Scientist: The starting design is a nanobody against a four helix bundle protein from Phycisphaerae. How does it sit?

Target: MAVIRTYRDLIAWQKGMKLSKAIYIATQSMPREEQFGLTSQMRRAAVSIPSNIAEGYALESKKAYLKHLRISRGSLAELQTQWELVTVELELIPFDRAILALLEEEDRILQGLIRAVRASRSKR

Starting nanobody: EVQLVESGGGLVQPGGSLRLSCAASGRNYANLLIGWFRQAPGKGRELVASILIFGGFTYYPDSVEGRFTISRDNAKRMVYLQMNSLRAEDTAVYYCAARFVYSESDEYDYWGQGTQVTVSS

The two are predicted to dock like this:
């Protein structure tokens, strides 16, 4: 589908892919007992962000697109919670300001994208 | 870093049609929300159509819904406003404007020079 290549041009997708890579790298330092726990959960949440942006873009329905963007935003909130848990509360891996910046940037981009798609409604 | 150039304005009779064009250049084109605004003398700017470049999702206010159609040609980086069934109250300067969807503000940051549309009997 020619439309699939178009989502590669979206900054939200590009930054989501970068965030996913950063999470995989950062979670390499997690204790082995978390391999099927928080490590797996964080990696799933991270990958879900760009995956749902791409899936929603491929659908031609505004309603379906908003649904998938909101799933991405939910996965981001989950990942933000897990990042704070493992770096601040549990201190399993060191705090990383660059990863925090990627999380905050993706949040701003997703919020902006959701607002823009929602604003495409014309109703009283 | 986004530049917008409008064309296609002119004189038209009531009930007539006109197509405005907006050539967009600059970085991150796929991430733009592009809108057409109009401003009649002594009035503020009014959004009449907008389009999200990446998905083609559109918005129209009630005053123009059904008469105006916004579209894009991404290969040419062009956005069009097709205006049908024109009325005298559509007379205004029409501006193409853009903002990035990732911008922190909902305000449009980039504006074209404007093109005059005059509907007169």
């Amino acid at each position: 589908m020619a439309v699939i290549r178009t989502y590669r041009d979206l900054i939200a997708w590009q930054k989501g892919m970068k965030l996913s890579k950063a999470i995989y790298i950062a979670t390499q330092s997690m204790p082995r007992e978390e391999q099927f726990g928080l490590t797996s959960q964080m990696r799933r949440a991270a990958v879900s962000i760009p995956s749902n942006i791409a899936e929603g873009y491929a659908l031609e329905s505004k309603k379906a697109y908003l649904k998938h963007l909101r799933i991405s935003r939910g996965s981001l909130a989950e990942l933000q919670t897990q990042w704070e848990l493992v770096t601040v509360e549990l201190e399993l891996i060191p705090f990383d300001r660059a990863i925090l910046a990627l999380l905050e940037e993706e949040d701003r981009i997703l919020q902006g994208l959701i607002r823009a798609v929602r604003a495409s409604r014309s109703k009283r | 870093e986004v530049q917008l150039v409008e064309s296609g304005g002119g004189l038209v009779q009531p009930g007539g049609s006109l197509r405005l064009s907006c050539a967009a250049s600059g970085r991150n084109y796929a991430n733009l929300l592009i809108g057409w605004f109009r401003q009649a003398p002594g009035k503020g700017r009014e959004l009449v159509a907008s389009i999200l470049i990446f998905g083609g999702f559109t918005y129209y206010p009630d005053s123009v819904e059904g008469r105006f159609t916004i579209s894009r040609d991404n290969a040419k980086r062009m956005v069009y406003l097709q205006m049908n069934s024109l009325r005298a109250e559509d007379t205004a300067v029409y501006y193409c404007a853009a903002r990035f969807v990732y911008s922190e503000s909902d305000e449009y940051d980039y504006w074209g020079q404007g093109t005059q549309v005059t509907v007169s009997s």

Colleague: All structures and binding effects here are computed, not measured. Numbering runs sequentially along each chain, without an antibody scheme.

The nanobody lies against a mostly helical surface. CDR1 meets target D9, L10 and I11. In CDR2, F54 nestles among target L10, Y57, Y65 and L113, with L52, F57 and Y59 extending the footprint. CDR3 lays V101 and Y102 on hydrophobic residues, while its E104 and D106 form salt bridges with target R108 and R115, respectively.

Scientist: Is binding better after N31G, or not?

Colleague: Not. It's predicted to be worse. N31 hydrogen-bonds to the backbone of target D9 and I11 and rests against target L10 and I11. With glycine there is no reliable placement, plausibly because that anchoring side chain is gone.

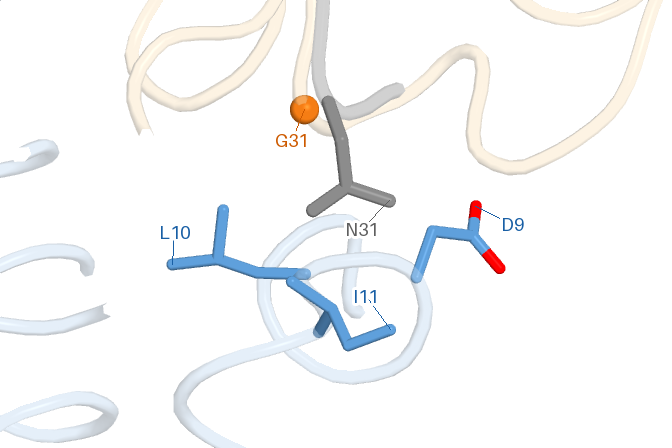
N31G beside target D9, L10 and I11, with the old side chain gray, the new one orange and target residues blue. Each close-up shows one of several predicted models, with close polar atoms joined by dashes; some don't hold up in repeat predictions, and the text doesn't count them.

Scientist: With F54Y, does the binder become less sticky?

Colleague: Yes, less sticky in the prediction, and its position becomes uncertain. Tyrosine adds only a hydroxyl, so the target's leucines and tyrosines around F54 may leave no comfortable place for a polar tip.

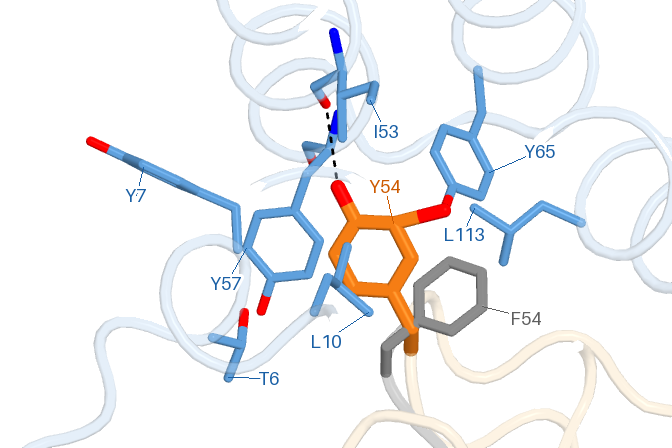
F54Y with target residues including L10, Y57, Y65 and L113.

Scientist: Should I expect F54D with G55S to leave binding intact, or change it?

Colleague: Expect a change for the worse. G55 has no steady contact, whereas aspartate puts a charge where F54's ring packs. That seems the likelier culprit, though the pair gives no dependable structure to check.

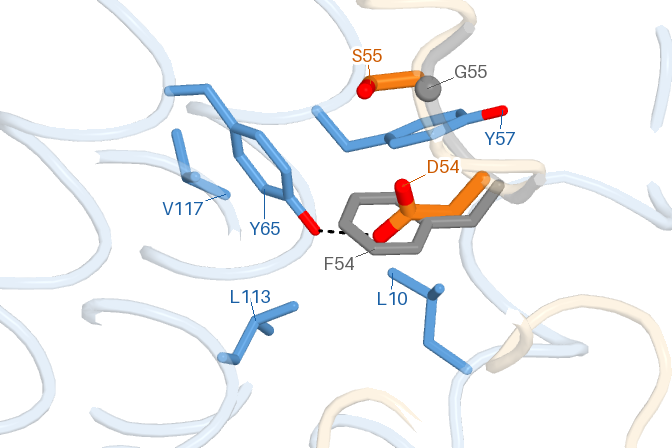
F54D and G55S near target L10, Y57, Y65, L113 and V117.

Scientist: Tell me whether N31R with L52S gains or loses affinity.

Colleague: It loses predicted affinity, with no clear docking. It gives up both N31's hydrogen-bonding amide and the leucine lying against target A116 and V117; either loss could matter.

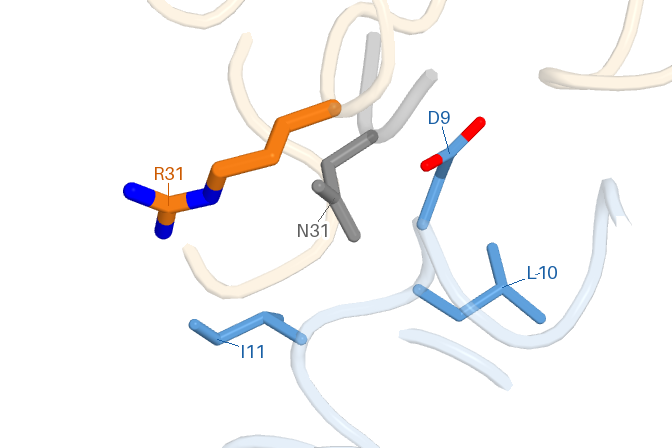
N31R laid onto the earlier design's pose, beside target D9, L10 and I11.

Scientist: Does R99Y with S103R damage the interface?

Colleague: No, it's predicted to benefit binding, and becomes the incumbent, the design we build on. R99 sits near target R115, so neutral tyrosine may relieve repulsion, despite making no steady contact. R103, like the serine, only grazes that arginine. The pair wins even though V101 loses contact with target L113 and D106 loses its salt bridge.

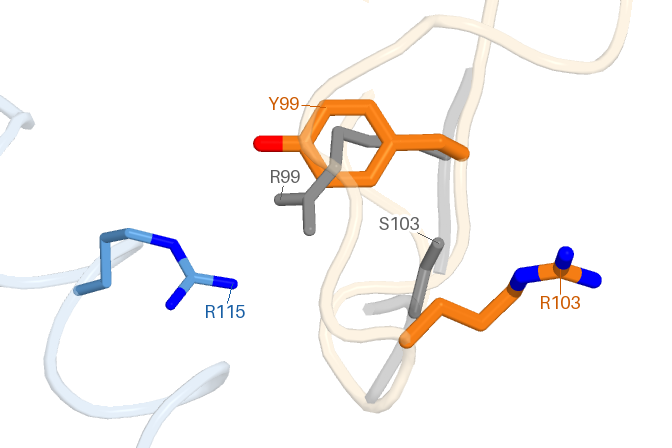
R99Y and S103R near target R115.

Scientist: Is binding better after S105A?

Colleague: No, it's computed to be worse. S105 has no steady target contact and the variant cannot be placed reliably, so the contacts don't explain this.

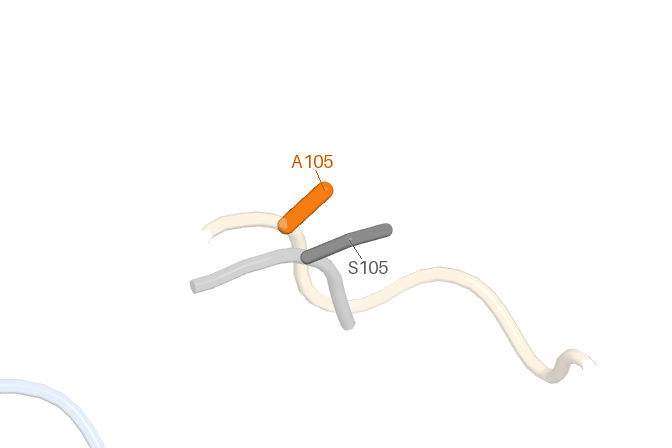
S105A, with no target residue close enough to draw.

Scientist: Does L52F make the binder less sticky?

Colleague: No, it's predicted to be stickier, and is carried forward. Leucine touches target A116 and V117; phenylalanine touches target L113 and V117, while binder L33 picks up target A116. The ring may fill this hydrophobic patch more fully.

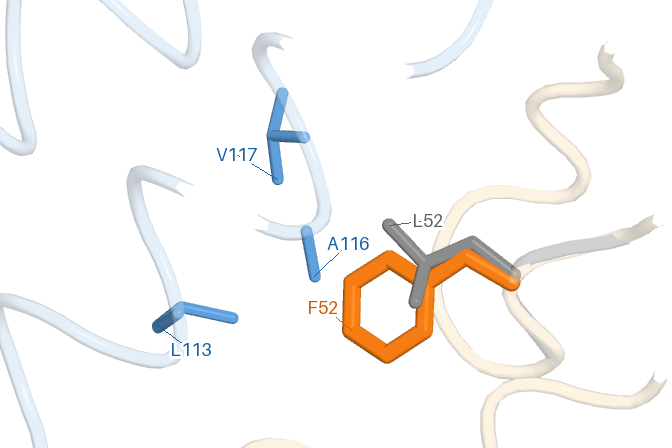
L52F against target L113, A116 and V117.

Scientist: Should V101I with Y102W leave binding intact?

Colleague: It changes predicted binding for the worse. Position 101 still meets target L113 and A116, and position 102 target I11 and I109. Binder R103 gains a backbone hydrogen bond with target R115, but F57 loses target Y65. Perhaps the extra bulk shifts the fit.

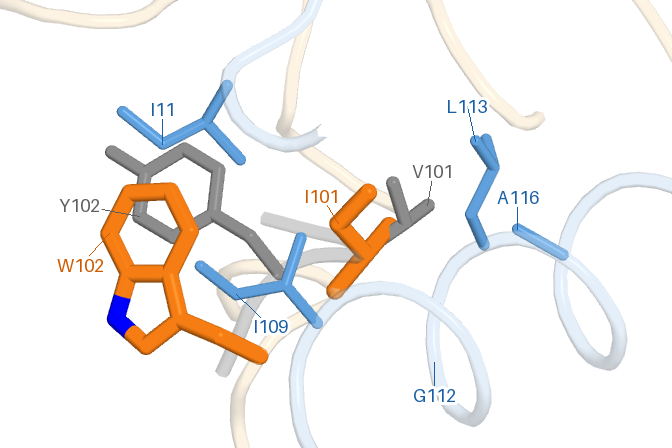
V101I and Y102W near target I11, I109, L113 and A116.

Scientist: Does G55I gain or lose affinity?

Colleague: It loses modelled affinity. Isoleucine reaches target Y57 and Y65, which glycine doesn't, and R103 gains a backbone hydrogen bond with target R115. These added contacts leave the loss unexplained.

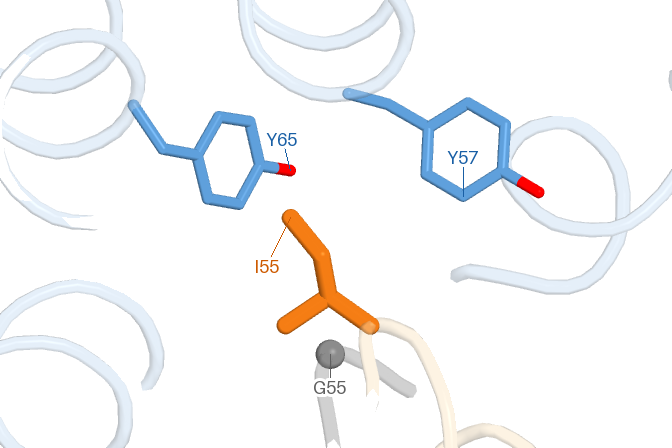
G55I beside target Y57 and Y65.

Scientist: Can you tell me whether D106I damages the interface?

Colleague: Yes, predicted binding suffers greatly. Aspartate only brushes target R115 in the incumbent, while isoleucine packs against it. A negative charge near that arginine may be useful even without a salt bridge.

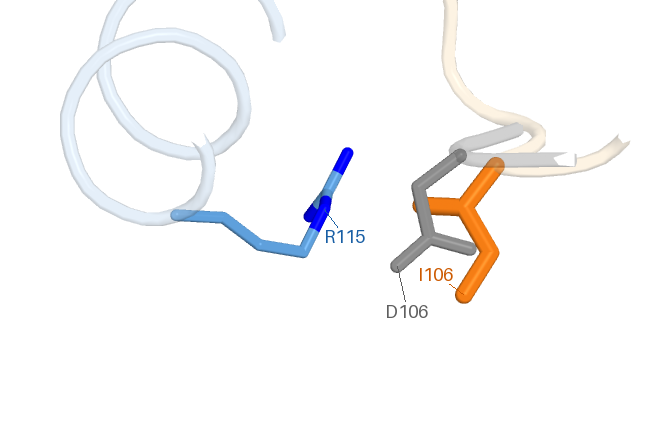
D106I beside target R115.

Scientist: Is binding better after L33A, F54W and D106K together?

Colleague: No, it's predicted to be far worse, with no trustworthy pose. Alanine shortens the side chain touching target A116, tryptophan may crowd F54's site, and lysine may repel target R115. This step can't separate them.

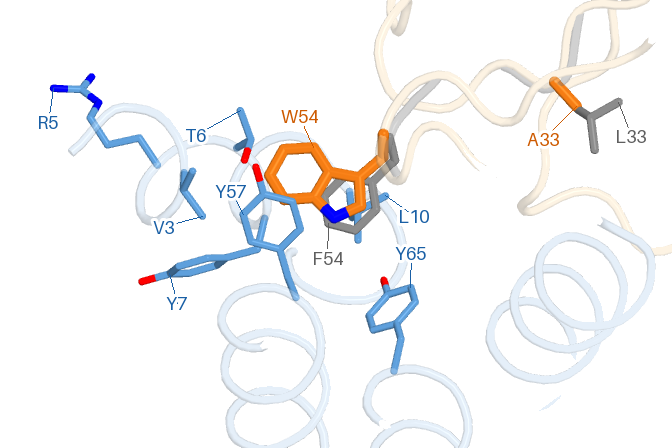
F54W and L33A laid onto the earlier design's pose, with target residues including T6, Y7, L10, Y57 and Y65.

Scientist: With F54D alone, is the binder less sticky?

Colleague: Yes, far less in the prediction, and its placement is unresolved. The incumbent's F54 contacts target T6, Y7, L10, Y57 and Y65. Aspartate presumably sacrifices that packing and is costly to bury away from water.

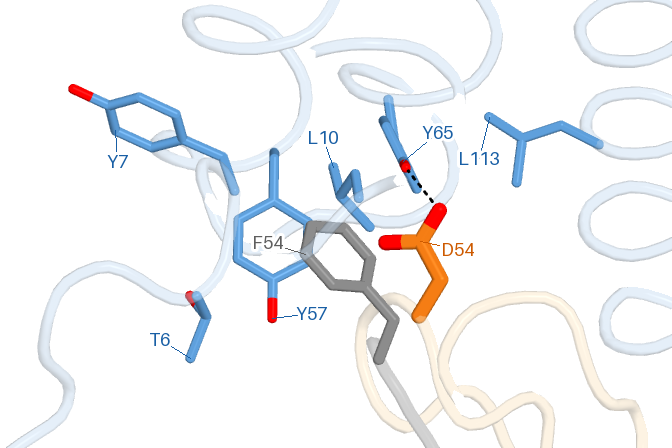
F54D among target T6, Y7, L10, Y57, Y65 and L113.

Scientist: Should I expect V101A, R103W and E104R to change binding?

Colleague: Yes, expect it to worsen. A101 only skims target L113 and A116, where valine packs, and W103 hardly engages the target. R104 still lies against target R108, but a salt bridge becomes a meeting of like charges. Lost packing and repulsion could both contribute.

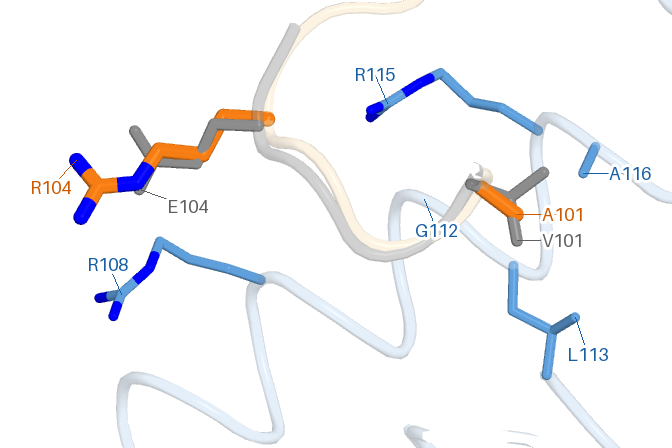
E104R and V101A near target R108, L113, R115 and A116.

Scientist: Does combining F54I, T58E and Y59S gain or lose affinity?

Colleague: It loses a great deal of predicted affinity, and no convincing complex emerges. Beforehand, T58 bonds backbone to backbone with target R121, and Y59 leans on the same residue. Removing the rings at both 54 and 59 plausibly strips CDR2 of support.

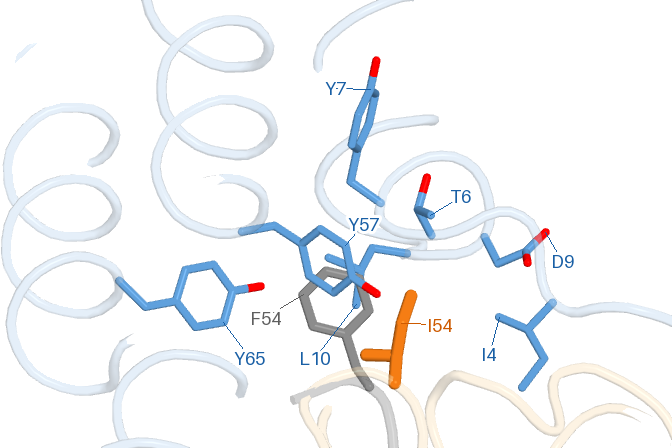
F54I with target residues including T6, Y7, L10, Y57 and Y65.

Scientist: Do F52L, G55I and S105T together damage the interface?

Colleague: No, they're predicted to benefit binding, giving a new incumbent. L52 returns to target A116 and V117, I55 reaches target Y57 and Y65, and T105 grazes target R115. F54 trades target Y7 for L113, while L33 loses target A116 and F57 loses target Y65. Since G55I alone loses, its value seems to depend on its companions, perhaps the smaller residue at 52.

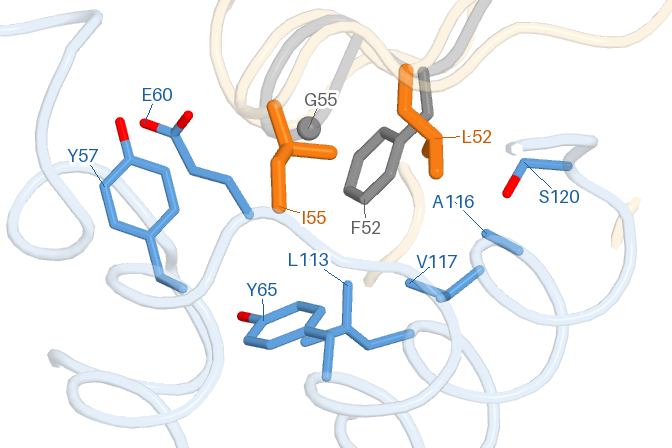
F52L and G55I near target Y57, Y65, L113, A116 and V117.

Scientist: Is binding better after F57Y with D106Y?

Colleague: No, it's computed to be far worse. Binder F57 lies against target E60, S61, K62, V117 and S122, and D106 now against target R115. The added hydroxyl or lost charge could be responsible, but the variant's pose is too uncertain to say.

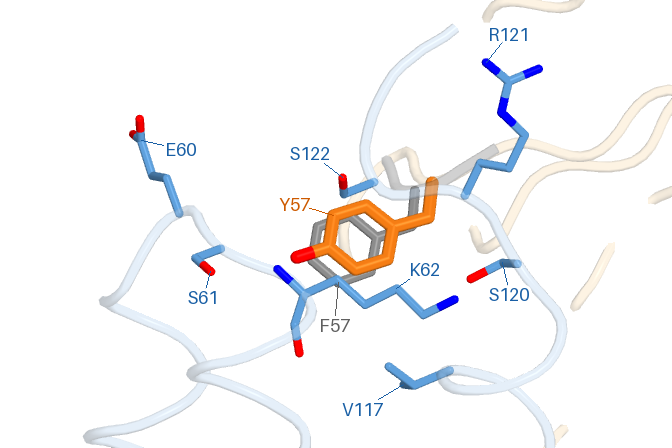
Binder F57Y near target E60, S61, K62, V117 and S122.

Scientist: With Y102F and E104M, does the binder become less sticky?

Colleague: No, about equally sticky by prediction, so the incumbent stays. F102 keeps target I11 and I109. M104 keeps target R108 and adds Q111, but lacks the backbone hydrogen bond with target R115. At target R121, binder Y59 gains packing and binder E65 loses a salt bridge. These exchanges may cancel.

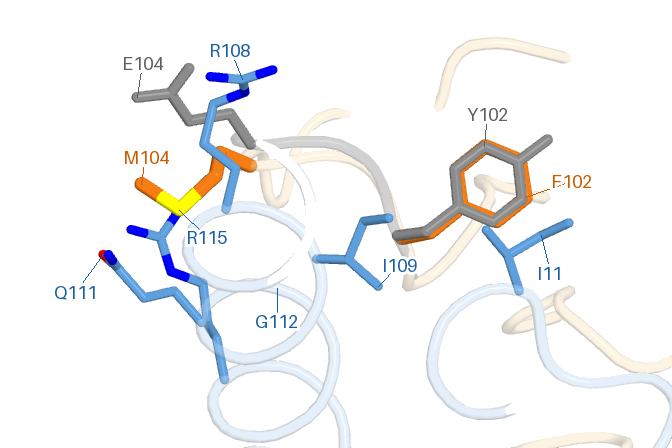
E104M and Y102F near target I11, R108, I109, Q111 and R115.

Scientist: Should L33A with Y102F leave binding intact, or change it?

Colleague: Change it for the better, the prediction says, and both are kept. L33 only brushes target A116, and alanine makes no steady contact. F102 holds target I11 and I109 as tyrosine does, while N31 loses its packing against target I11. The contacts don't explain the gain, and neither substitution is tested alone.

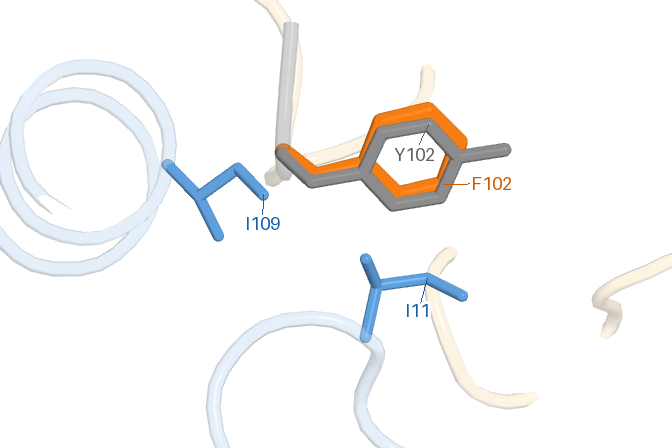
Y102F beside target I11 and I109.

Scientist: Which design is best overall?

Colleague: That one, carrying L33A, G55I, R99Y, Y102F, S103R and S105T. It's predicted to bind far better than the start, with a confidently modelled interface.

Final nanobody: EVQLVESGGGLVQPGGSLRLSCAASGRNYANLAIGWFRQAPGKGRELVASILIFIGFTYYPDSVEGRFTISRDNAKRMVYLQMNSLRAEDTAVYYCAAYFVFRETDEYDYWGQGTQVTVSS

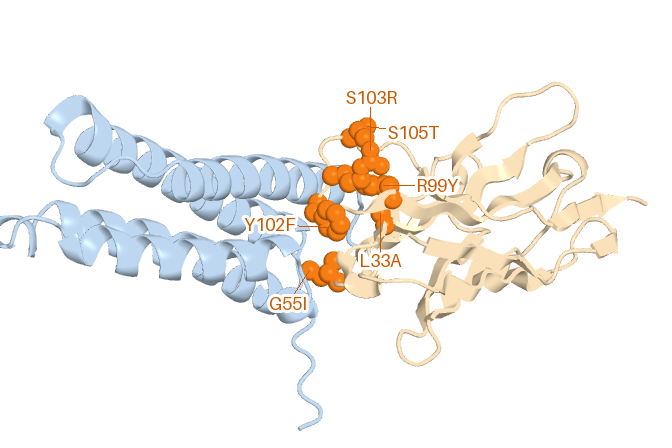
The whole final complex, target pale blue and binder pale orange, with side chains that differ from the start as orange spheres.

Scientist: What does this target want from a binder?

Colleague: The predictions favor closely fitted hydrophobic side chains. Phenylalanine at 54 sits among target L10, Y57, Y65 and L113, and every variant replacing it fares worse. L52 and I55 flank it as a combination, with F57 and Y59 extending the surface. V101 suits target L113 and A116, and phenylalanine or tyrosine at 102 suits target I11 and I109.

Around that core, they favor N31 for bonding to the target's backbone, and aspartate at 106 near target R115. E104 pairs with target R108, though methionine is tolerated alongside Y102F.

They argue against enlarging 101 and 102 together and, on evidence from combined substitutions only, against positive charge at 99, 104 or 106 near the target's arginines, although R103 is accommodated. They also caution against simply adding contacts, since G55I alone and D106I both touch more of the target yet weaken predicted binding.